# Minibinder substitutions against the biofilm growth-associated repressor

Target, the biofilm growth-associated repressor: MAERIQKVVTVAHALAHPVRAQMVERLGEGPASVGDLAAPHALALPTIVRHLDVLADAGLVDTQKAGRVRTCTLNRAALGIVTDWLDHQRLIWEARTDRLEAFLQEDKGNE

Starting binder, 77 residues: MSSASRERLLRLLRDYTDDILDMIESNPSIAGDPEDIEEMITERFREYEEDLDEDEEEEFREAIEKSVERIRKALSS

A model of the two together, with the target as the first chain:
């Protein structure tokens, strides 16, 4: 429980920046080089590396070297931790609402 | 800090530096200012310095300075 919540918080924190969110969206389309990720934002290397470090520390991005080019890829399992947790919370809330509605309908039906 | 842990930290810094050098070579137009790169490296390793004694901290700072100098040379082609 505490470990899962910590992973959710870590991933959510990594996504809580417009540039990092856009990098994740681009990586959802397929692998990308550091240059590919930097180009839409006109970012210098220190800035892009800081963003990549945050994403990598959260487990969202993997990098591998192909020759001299580093290629970044999205770790979809790490995103799944957050989406699964959100879906679970939504299902709990929907179940709670449905029981309340059923209870209220029974009272109305007796009138 | 143990001798093995100290050596691991220095290796992590060297590997990080080598990765940055590869990125600069592959993407020279986005390399940026050397001062920003020095700050990036310092920030990346700040929490590891918490566990270092005075002599180890001095050694690690000197290693960072050497890493930054390697990067400055790569940028000043």
């Amino acid at each position: 429980m505490a470990e899962r919540i910590q992973k959710v918080v870590t991933v959510a924190h990594a996504l809580a920046h417009p540039v990092r969110a856009q990098m994740v969206e681009r990586l959802g389309e397929g692998p990308a080089s550091v240059g590919d990720l930097a180009a839409p934002h006109a970012l210098a290397l220190p800035t892009i590396v800081r963003h990549l470090d945050v994403l990598a520390d959260a487990g969202l991005v993997d990098t591998q070297k192909a020759g001299r080019v580093r290629t970044c890829t999205l770790n979809r399992a790490a995103l799944g931790i957050v989406t699964d947790w959100l879906d679970h919370q939504r299902l709990i809330w929907e179940a709670r609402t449905d029981r309340l509605e059923a209870f209220l309908q029974e009272d109305k039906g007796n009138e | 800090m143990s001798s093995a842990s100290r050596e691991r930290l220095l290796r992590l810094l060297r590997d990080y530096t080598d990765d940055i050098l590869d990125m600069i070579e592959s993407n020279p137009s986005i390399a940026g200012d050397p001062e920003d790169i020095e700050e990036m490296i310092t920030e990346r390793f700040r929490e590891y310095e918490e566990d270092l004694d005075e002599d180890e901290e001095e050694e690690f700072r000197e290693a960072i300075e050497k890493s930054v100098e390697r990067i400055r040379k790569a940028l000043s082609s």

All structures and changes in binding described here were computed, not measured.

## Step 1: D22S+E25T

In binder helix 1, Asp22 and Glu25 formed salt bridges with target Lys65 and Arg68, respectively. With D22S+E25T, the modelled complex seemed more loosely bound. No reliable placement emerged, plausibly because short, neutral side chains could not replace those charge pairs. The starting design remained the parent sequence.

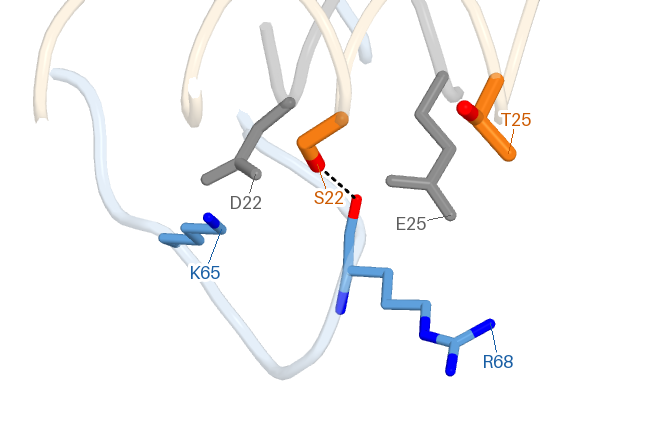
D22S+E25T near target Lys65 and Arg68, with old side chains gray, new ones orange and target residues blue. The close-ups each come from a single predicted structure, whose polar contacts are dashed; a bond that most other predictions lack is treated as absent in the text.

## Step 2: I37L

Binder Ile37, in helix 2, rested against target Pro46. The I37L variant was predicted to perform on par with the parent sequence and was not kept. Leucine reached target Leu45 as well, but contacts shifted elsewhere, and binder Tyr16 lost its hydrogen bond to target Asp53. Gains and losses may have cancelled.

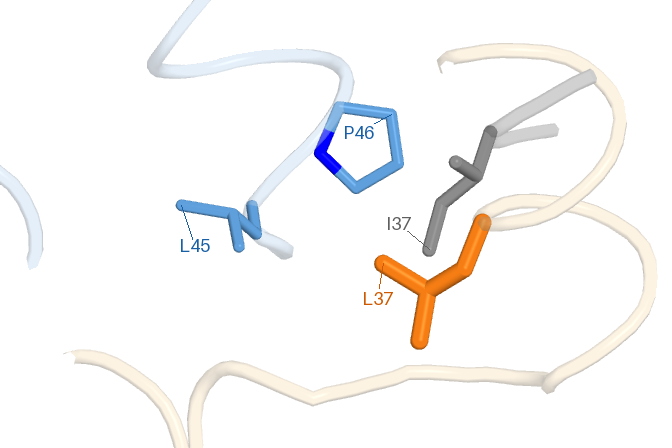
I37L beside target Leu45 and Pro46.

## Step 3: D19E+I24L+I37V+E43Y

Binder Asp19 and Glu43 paired with target Arg70 and Arg50, while Ile24 and Ile37 lay against target Leu45 and Pro46. Predicted binding was impaired, and the variant was dropped. Its position was uncertain. Removing one charge, lengthening an acid and reshaping hydrophobic side chains could each have contributed.

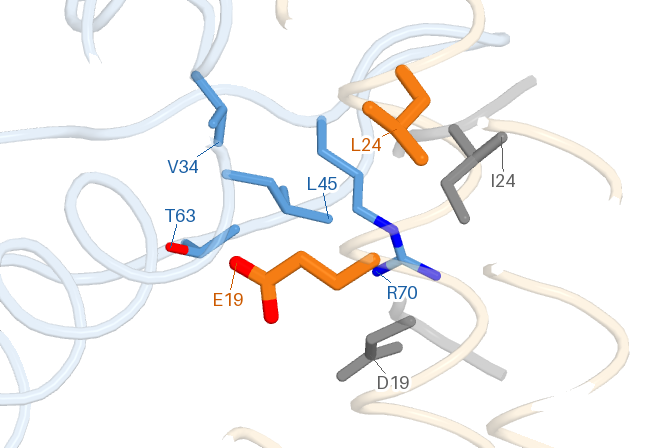
D19E and I24L with target Val34, Leu45, Thr63 and Arg70.

## Step 4: E25A+A31L+E43L+R44H

Binder Glu25, Glu43 and Arg44 formed salt bridges with target Arg68, Arg50 and the Asp53/Asp57 pair, respectively. Ala31, in the binder's loop, grazed target Leu45 and Pro46. The predicted call was sharply reduced binding, so the parent sequence stayed. No dependable complex was found, perhaps because so much charge pairing vanished at once.

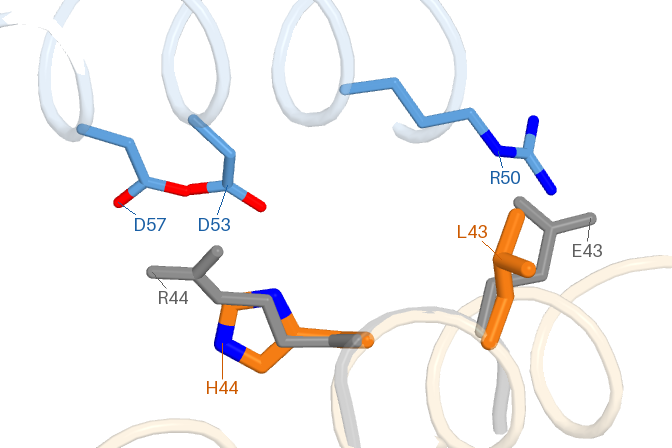
R44H and E43L laid onto the earlier pose, with target Arg50, Asp53 and Asp57.

## Step 5: E25Q+G32N+M40Y+R44K

Binder Glu25 and Arg44 held those same salt bridges, loop residue Gly32 brushed target Ala44, and Met40 in helix 2 covered target Pro46, Val49 and Arg50. With these substitutions, the modelled complex seemed looser, and they were discarded. The binder had no trustworthy placement. A neutralized position 25 or a bulky ring at 40 might have been responsible, but neither was tested alone.

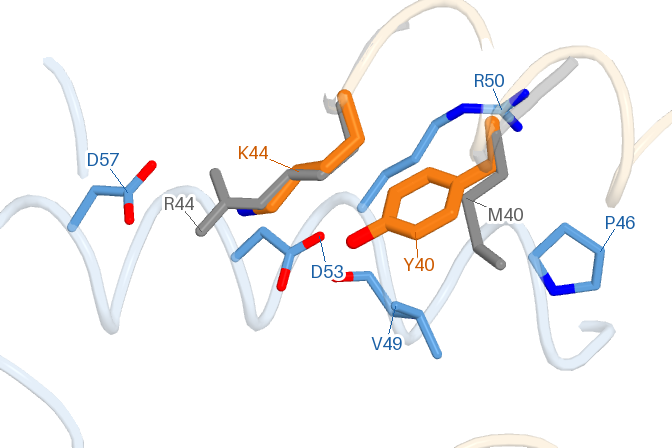
M40Y and R44K laid onto the earlier pose, with target Pro46, Val49, Arg50, Asp53 and Asp57.

## Step 6: I30R

Ile30, in the binder's loop, made a backbone-to-backbone hydrogen bond with target Leu45. The I30R variant performed better than the parent sequence in prediction and replaced it. Arginine kept that bond, lay against target Ala38 and hydrogen-bonded to the backbone of target Ala38, His41 and Leu43. Carbonyls exposed where a helix ends suit a long, positive hydrogen-bond donor, which probably explained the gain.

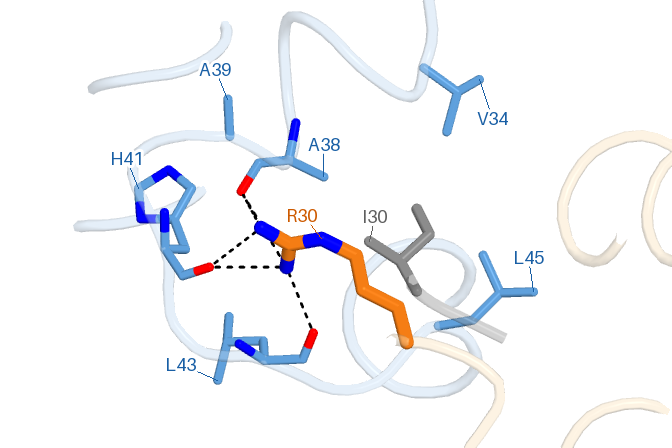
I30R among target Val34, Ala38, Ala39, His41, Leu43 and Leu45.

## Step 7: D19M+I20L

In binder helix 1, Asp19 now bridged target Lys65 and Arg70, and Ile20 lightly touched target Leu45. Predicted binding was severely impaired, and the pair was rejected. No clear binding mode remained. Losing the acid between basic target residues was a likely cause, although I20L could have contributed.

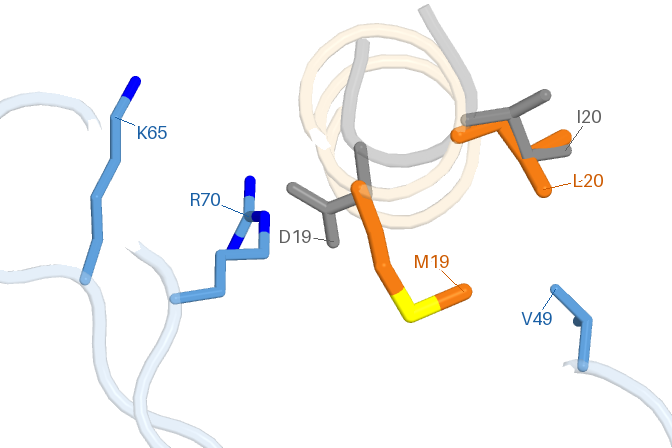
D19M+I20L with target Val49, Lys65 and Arg70.

## Step 8: M23I

Binder Met23, in helix 1, sat against target Val34, Leu45 and Val49. M23I made no appreciable difference to predicted binding and was not adopted. Isoleucine contacted target Val34, Ala38, Leu45 and Ile48, and the binder shifted. Target Lys65 paired with binder Asp15 and Asp18 instead of Asp19, and the hydrogen bond from binder Tyr16 to target Asp53 broke. It appeared to be an even trade.

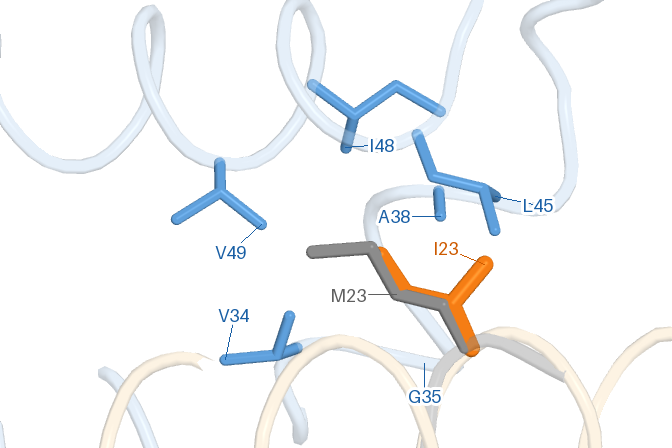
M23I with target Val34, Gly35, Ala38, Leu45, Ile48 and Val49, the old binder laid onto the new pose.

## Step 9: G32M

Binder Gly32 made only glancing contact with target Ala44. With G32M, the modelled complex seemed just as tightly bound, and the parent sequence stayed. The binder shifted much as in step 8, but methionine merely skimmed target Leu45, probably burying too little surface to help.

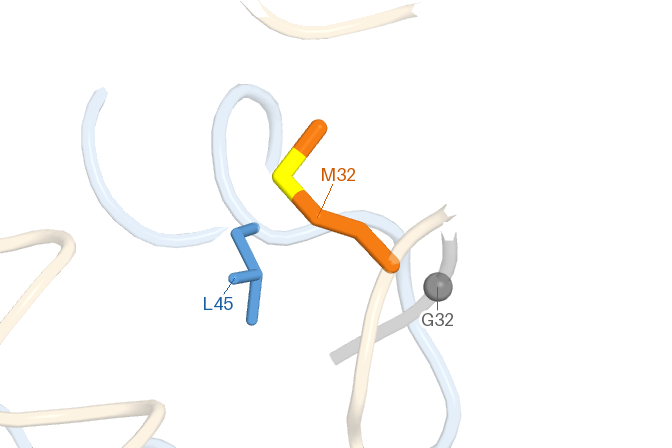
G32M near target Leu45, the old binder laid onto the new pose.

## Step 10: M40K+E43R

Binder Met40 lay across target Pro46, Val49 and Arg50, and Glu43 paired with that arginine. The variant was predicted to perform far worse than the parent sequence and was dropped. It could not be placed reliably, plausibly because both new positive charges faced target Arg50.

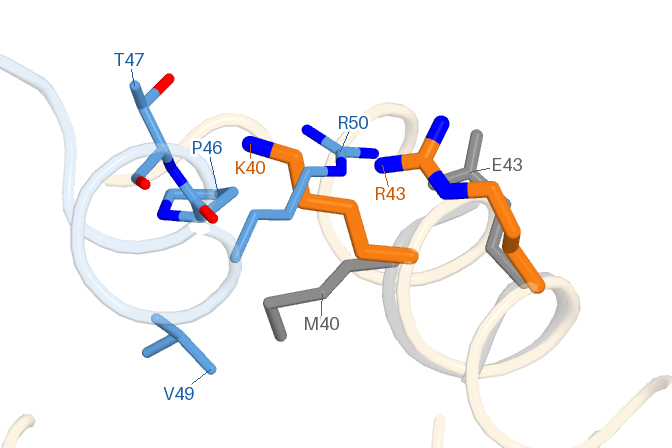
M40K+E43R laid onto the earlier pose, with target Pro46, Thr47, Val49 and Arg50.

## Step 11: E25D

Binder Glu25 formed a salt bridge with target Arg68. Predicted binding was essentially unchanged by E25D, so glutamate stayed. Aspartate kept the bridge and nestled against the arginine. Since every variant that removed this acid had fared worse, albeit alongside other substitutions, charge seemed to matter more than length.

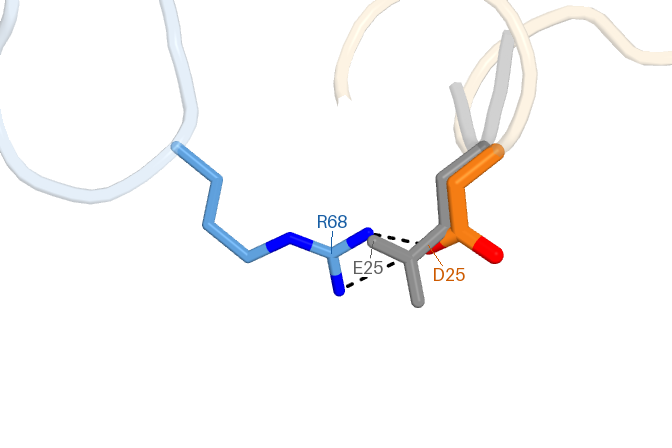
E25D beside target Arg68.

## Step 12: M23I+R44E

Binder Met23 contacted target Val34, Leu45 and Val49, while Arg44 in helix 2 bridged target Asp53 and Asp57. The predicted call was enhanced binding, making this the parent sequence. Ile23 and the binder's shift resembled step 8, and Glu44 formed a salt bridge with target Arg50. Because M23I alone had been neutral, the gain pointed to R44E, at least alongside Ile23. The original bridges from position 44 were evidently dispensable.

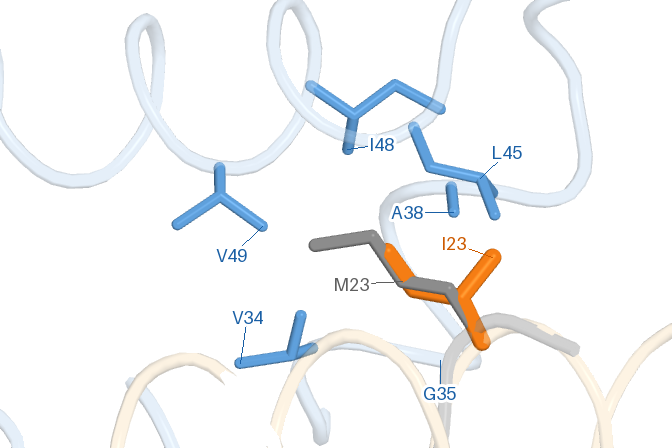
M23I with target Val34, Gly35, Ala38, Leu45, Ile48 and Val49, the old binder laid onto the new pose.

## Step 13: M40E

Binder Met40 now leaned only on target Pro46. With M40E, the modelled complex seemed more loosely bound, and methionine was retained. Glutamate still met Pro46, but binder Asp22 lost a hydrogen bond to the backbone of target Val34. A charged group may have suited the proline ring less well in this background.

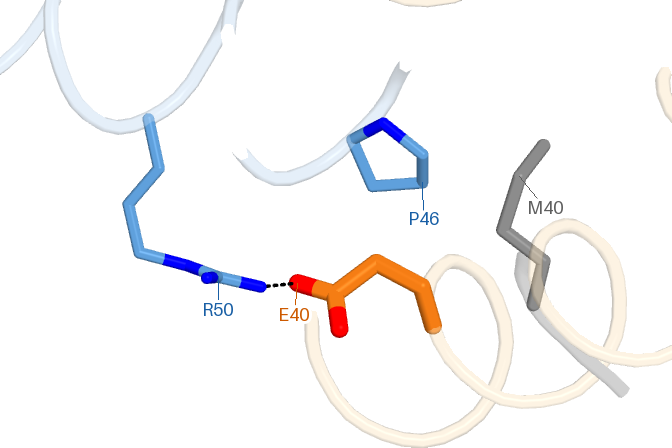
M40E near target Pro46 and Arg50.

## Step 14: S3R

Ser3, at the start of binder helix 1, had no lasting target contact. The S3R variant performed on par with the parent sequence in prediction and was not kept. Arginine found no partner either, presumably being too far from the interface.

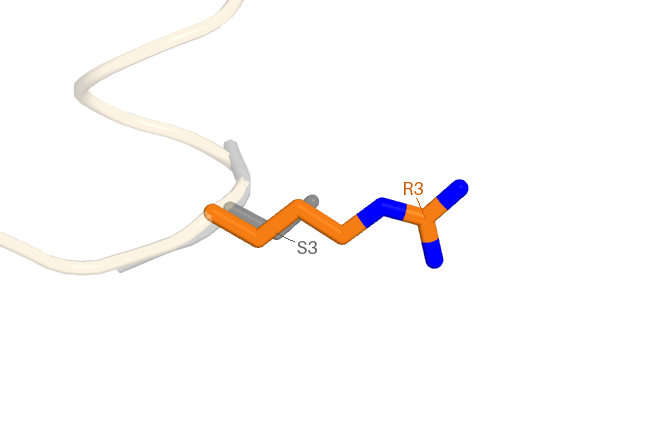
S3R, with no target residue close enough to draw.

## Step 15: Y16M+L21I+M40E+L52M

In binder helix 1, Tyr16 touched target Val49 and Leu21 grazed target Arg68. Binder Met40 rested on target Pro46, and loop residue Leu52 lay off the interface. Predicted binding was improved, and all four substitutions were carried forward.

Met16 spread over target Pro46, Val49 and Arg50, and Glu40 met target Ala44 and Pro46. Ile21 still only grazed Arg68, and Met52 stayed clear of the target. Binder Asp19 and Ile20 gained contact with target Val49 and Pro46, while Ile23 left target Leu45. Flexible methionine may have fitted better than tyrosine, but Y16M was not isolated. M40E, unfavorable alone, was apparently offset or accommodated by the others.

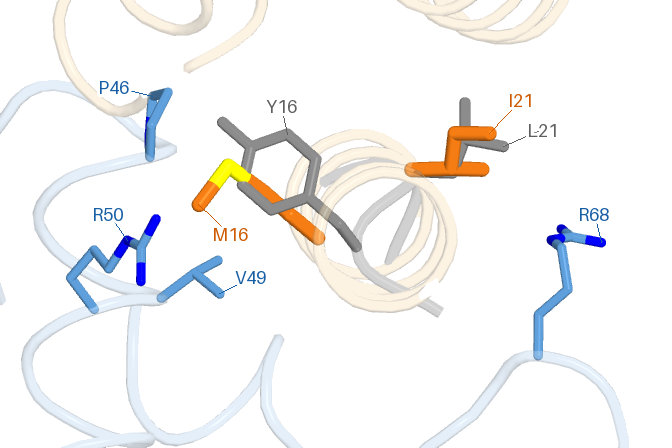
Y16M and L21I with target Pro46, Val49, Arg50 and Arg68.

## Step 16: I24M+I41W

Binder Ile24 in helix 1 lay against target Leu45, and Ile41 in helix 2 just reached target Pro46. The predicted call was greatly reduced binding, and the pair was discarded. No credible complex emerged. Tryptophan may have crowded the proline, or methionine may have spoiled the fit at Leu45.

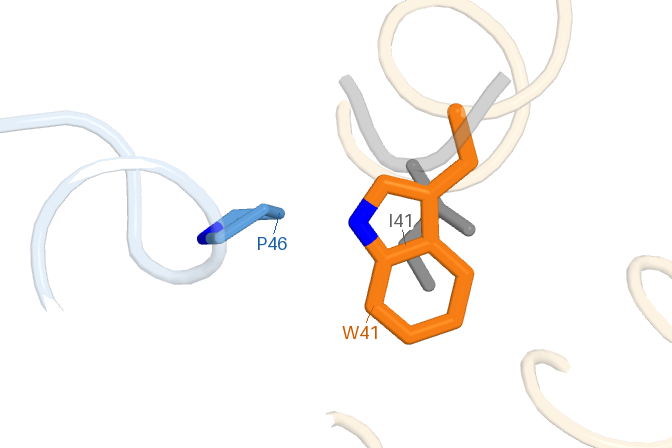
I41W laid onto the earlier pose, beside target Pro46.

## Step 17: G32V+E69R

Neither Gly32 in the binder's loop nor Glu69 in helix 3 had a persistent target contact. With G32V+E69R, the modelled complex seemed more tightly bound, and it became the parent sequence. Val32 settled against target Leu45, as did binder Ile23 and Arg30, and binder Ile21 closed on target Arg68. Compact valine may have filled a gap that methionine had not filled in the earlier background. Arg69 stayed off the interface, though an indirect contribution could not be excluded.

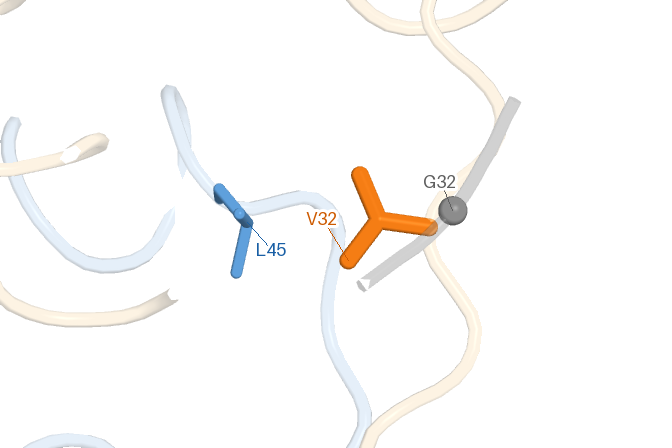
G32V beside target Leu45.

## Step 18: D18E+N27D+R30H+E47R

Binder Asp18 paired with target Lys65 and touched Arg68, while Asn27 hydrogen-bonded to the backbone of target Gly35 and touched Ala39. Binder Arg30 held its backbone hydrogen bonds, and Glu47 grazed target Arg50. The variant was predicted to perform far worse than the parent sequence and was rejected.

Glu18 kept its salt bridge, but Asp27 lost steady contact. His30 touched target Ala38 and Leu45 without arginine's hydrogen bonds, and Arg47 brought a like charge to target Arg50. Lost backbone bonding and repulsion probably combined.

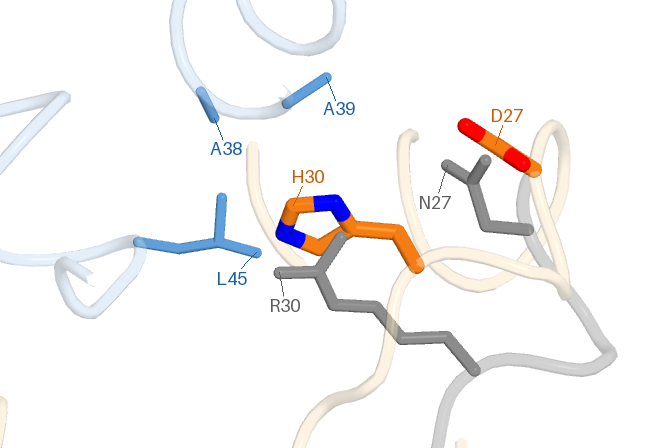
R30H and N27D with target Ala38, Ala39 and Leu45, the old binder laid onto the new pose.

## Step 19: I64V+S76A

Ile64 and Ser76, in binder helix 3, made no regular target contact. Predicted binding was about unchanged, and the parent sequence stayed. Both new residues remained off the interface. Binder Ile21 lost contact with target Arg68, for no evident reason.

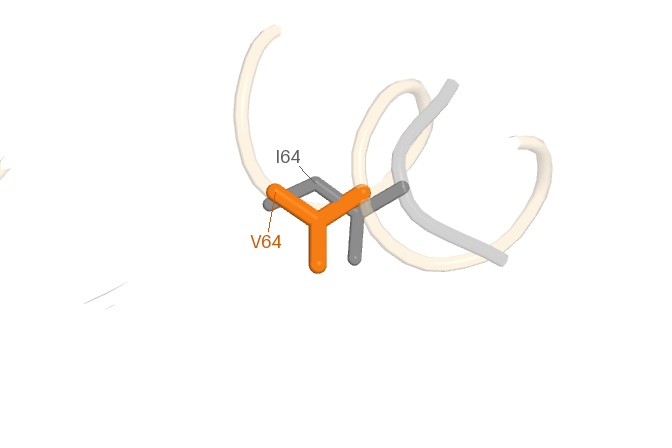
I64V, with no target residue close enough to draw.

## The overall best design

The step 17 variant was best, carrying Y16M+L21I+M23I+I30R+G32V+M40E+R44E+L52M+E69R. Its interface was confidently modelled, and its predicted binding far exceeded that of the starting design.

Final sequence: MSSASRERLLRLLRDMTDDIIDIIESNPSRAVDPEDIEEEITEEFREYEEDMDEDEEEEFREAIEKSVRRIRKALSS

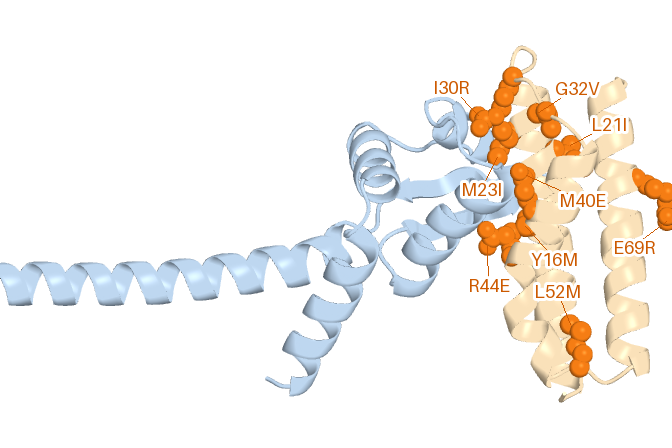
The final complex, with the target pale blue, the binder pale orange and side chains that differ from the start as orange spheres.

## What the predictions favored

The predictions favored hydrophobic side chains of moderate size over target Val34, Ala38, Leu45, Pro46 and Val49, supplied by binder Met16, Ile20, Ile23, Val32 and Ile41. In the binder's loop they favored hydrogen-bond donors to the target backbone: Arg30 for Ala38, His41 and Leu43, and probably Asn27 for Gly35.

Around this patch they favored acids facing the target's basic residues: binder Asp15 and Asp18 at Lys65, Asp19 at Arg70, Glu25 at Arg68 and Glu44 near Arg50. Binder Asp22 added a hydrogen bond to the backbone of target Gly35.

The disfavored variants, mostly combinations, suggested avoiding neutral replacements for the acids at binder positions 19, 22 and 25, added positive charge near target Arg50, large aromatics at binder positions 40 and 41, and the loss of the loop's hydrogen-bond donors.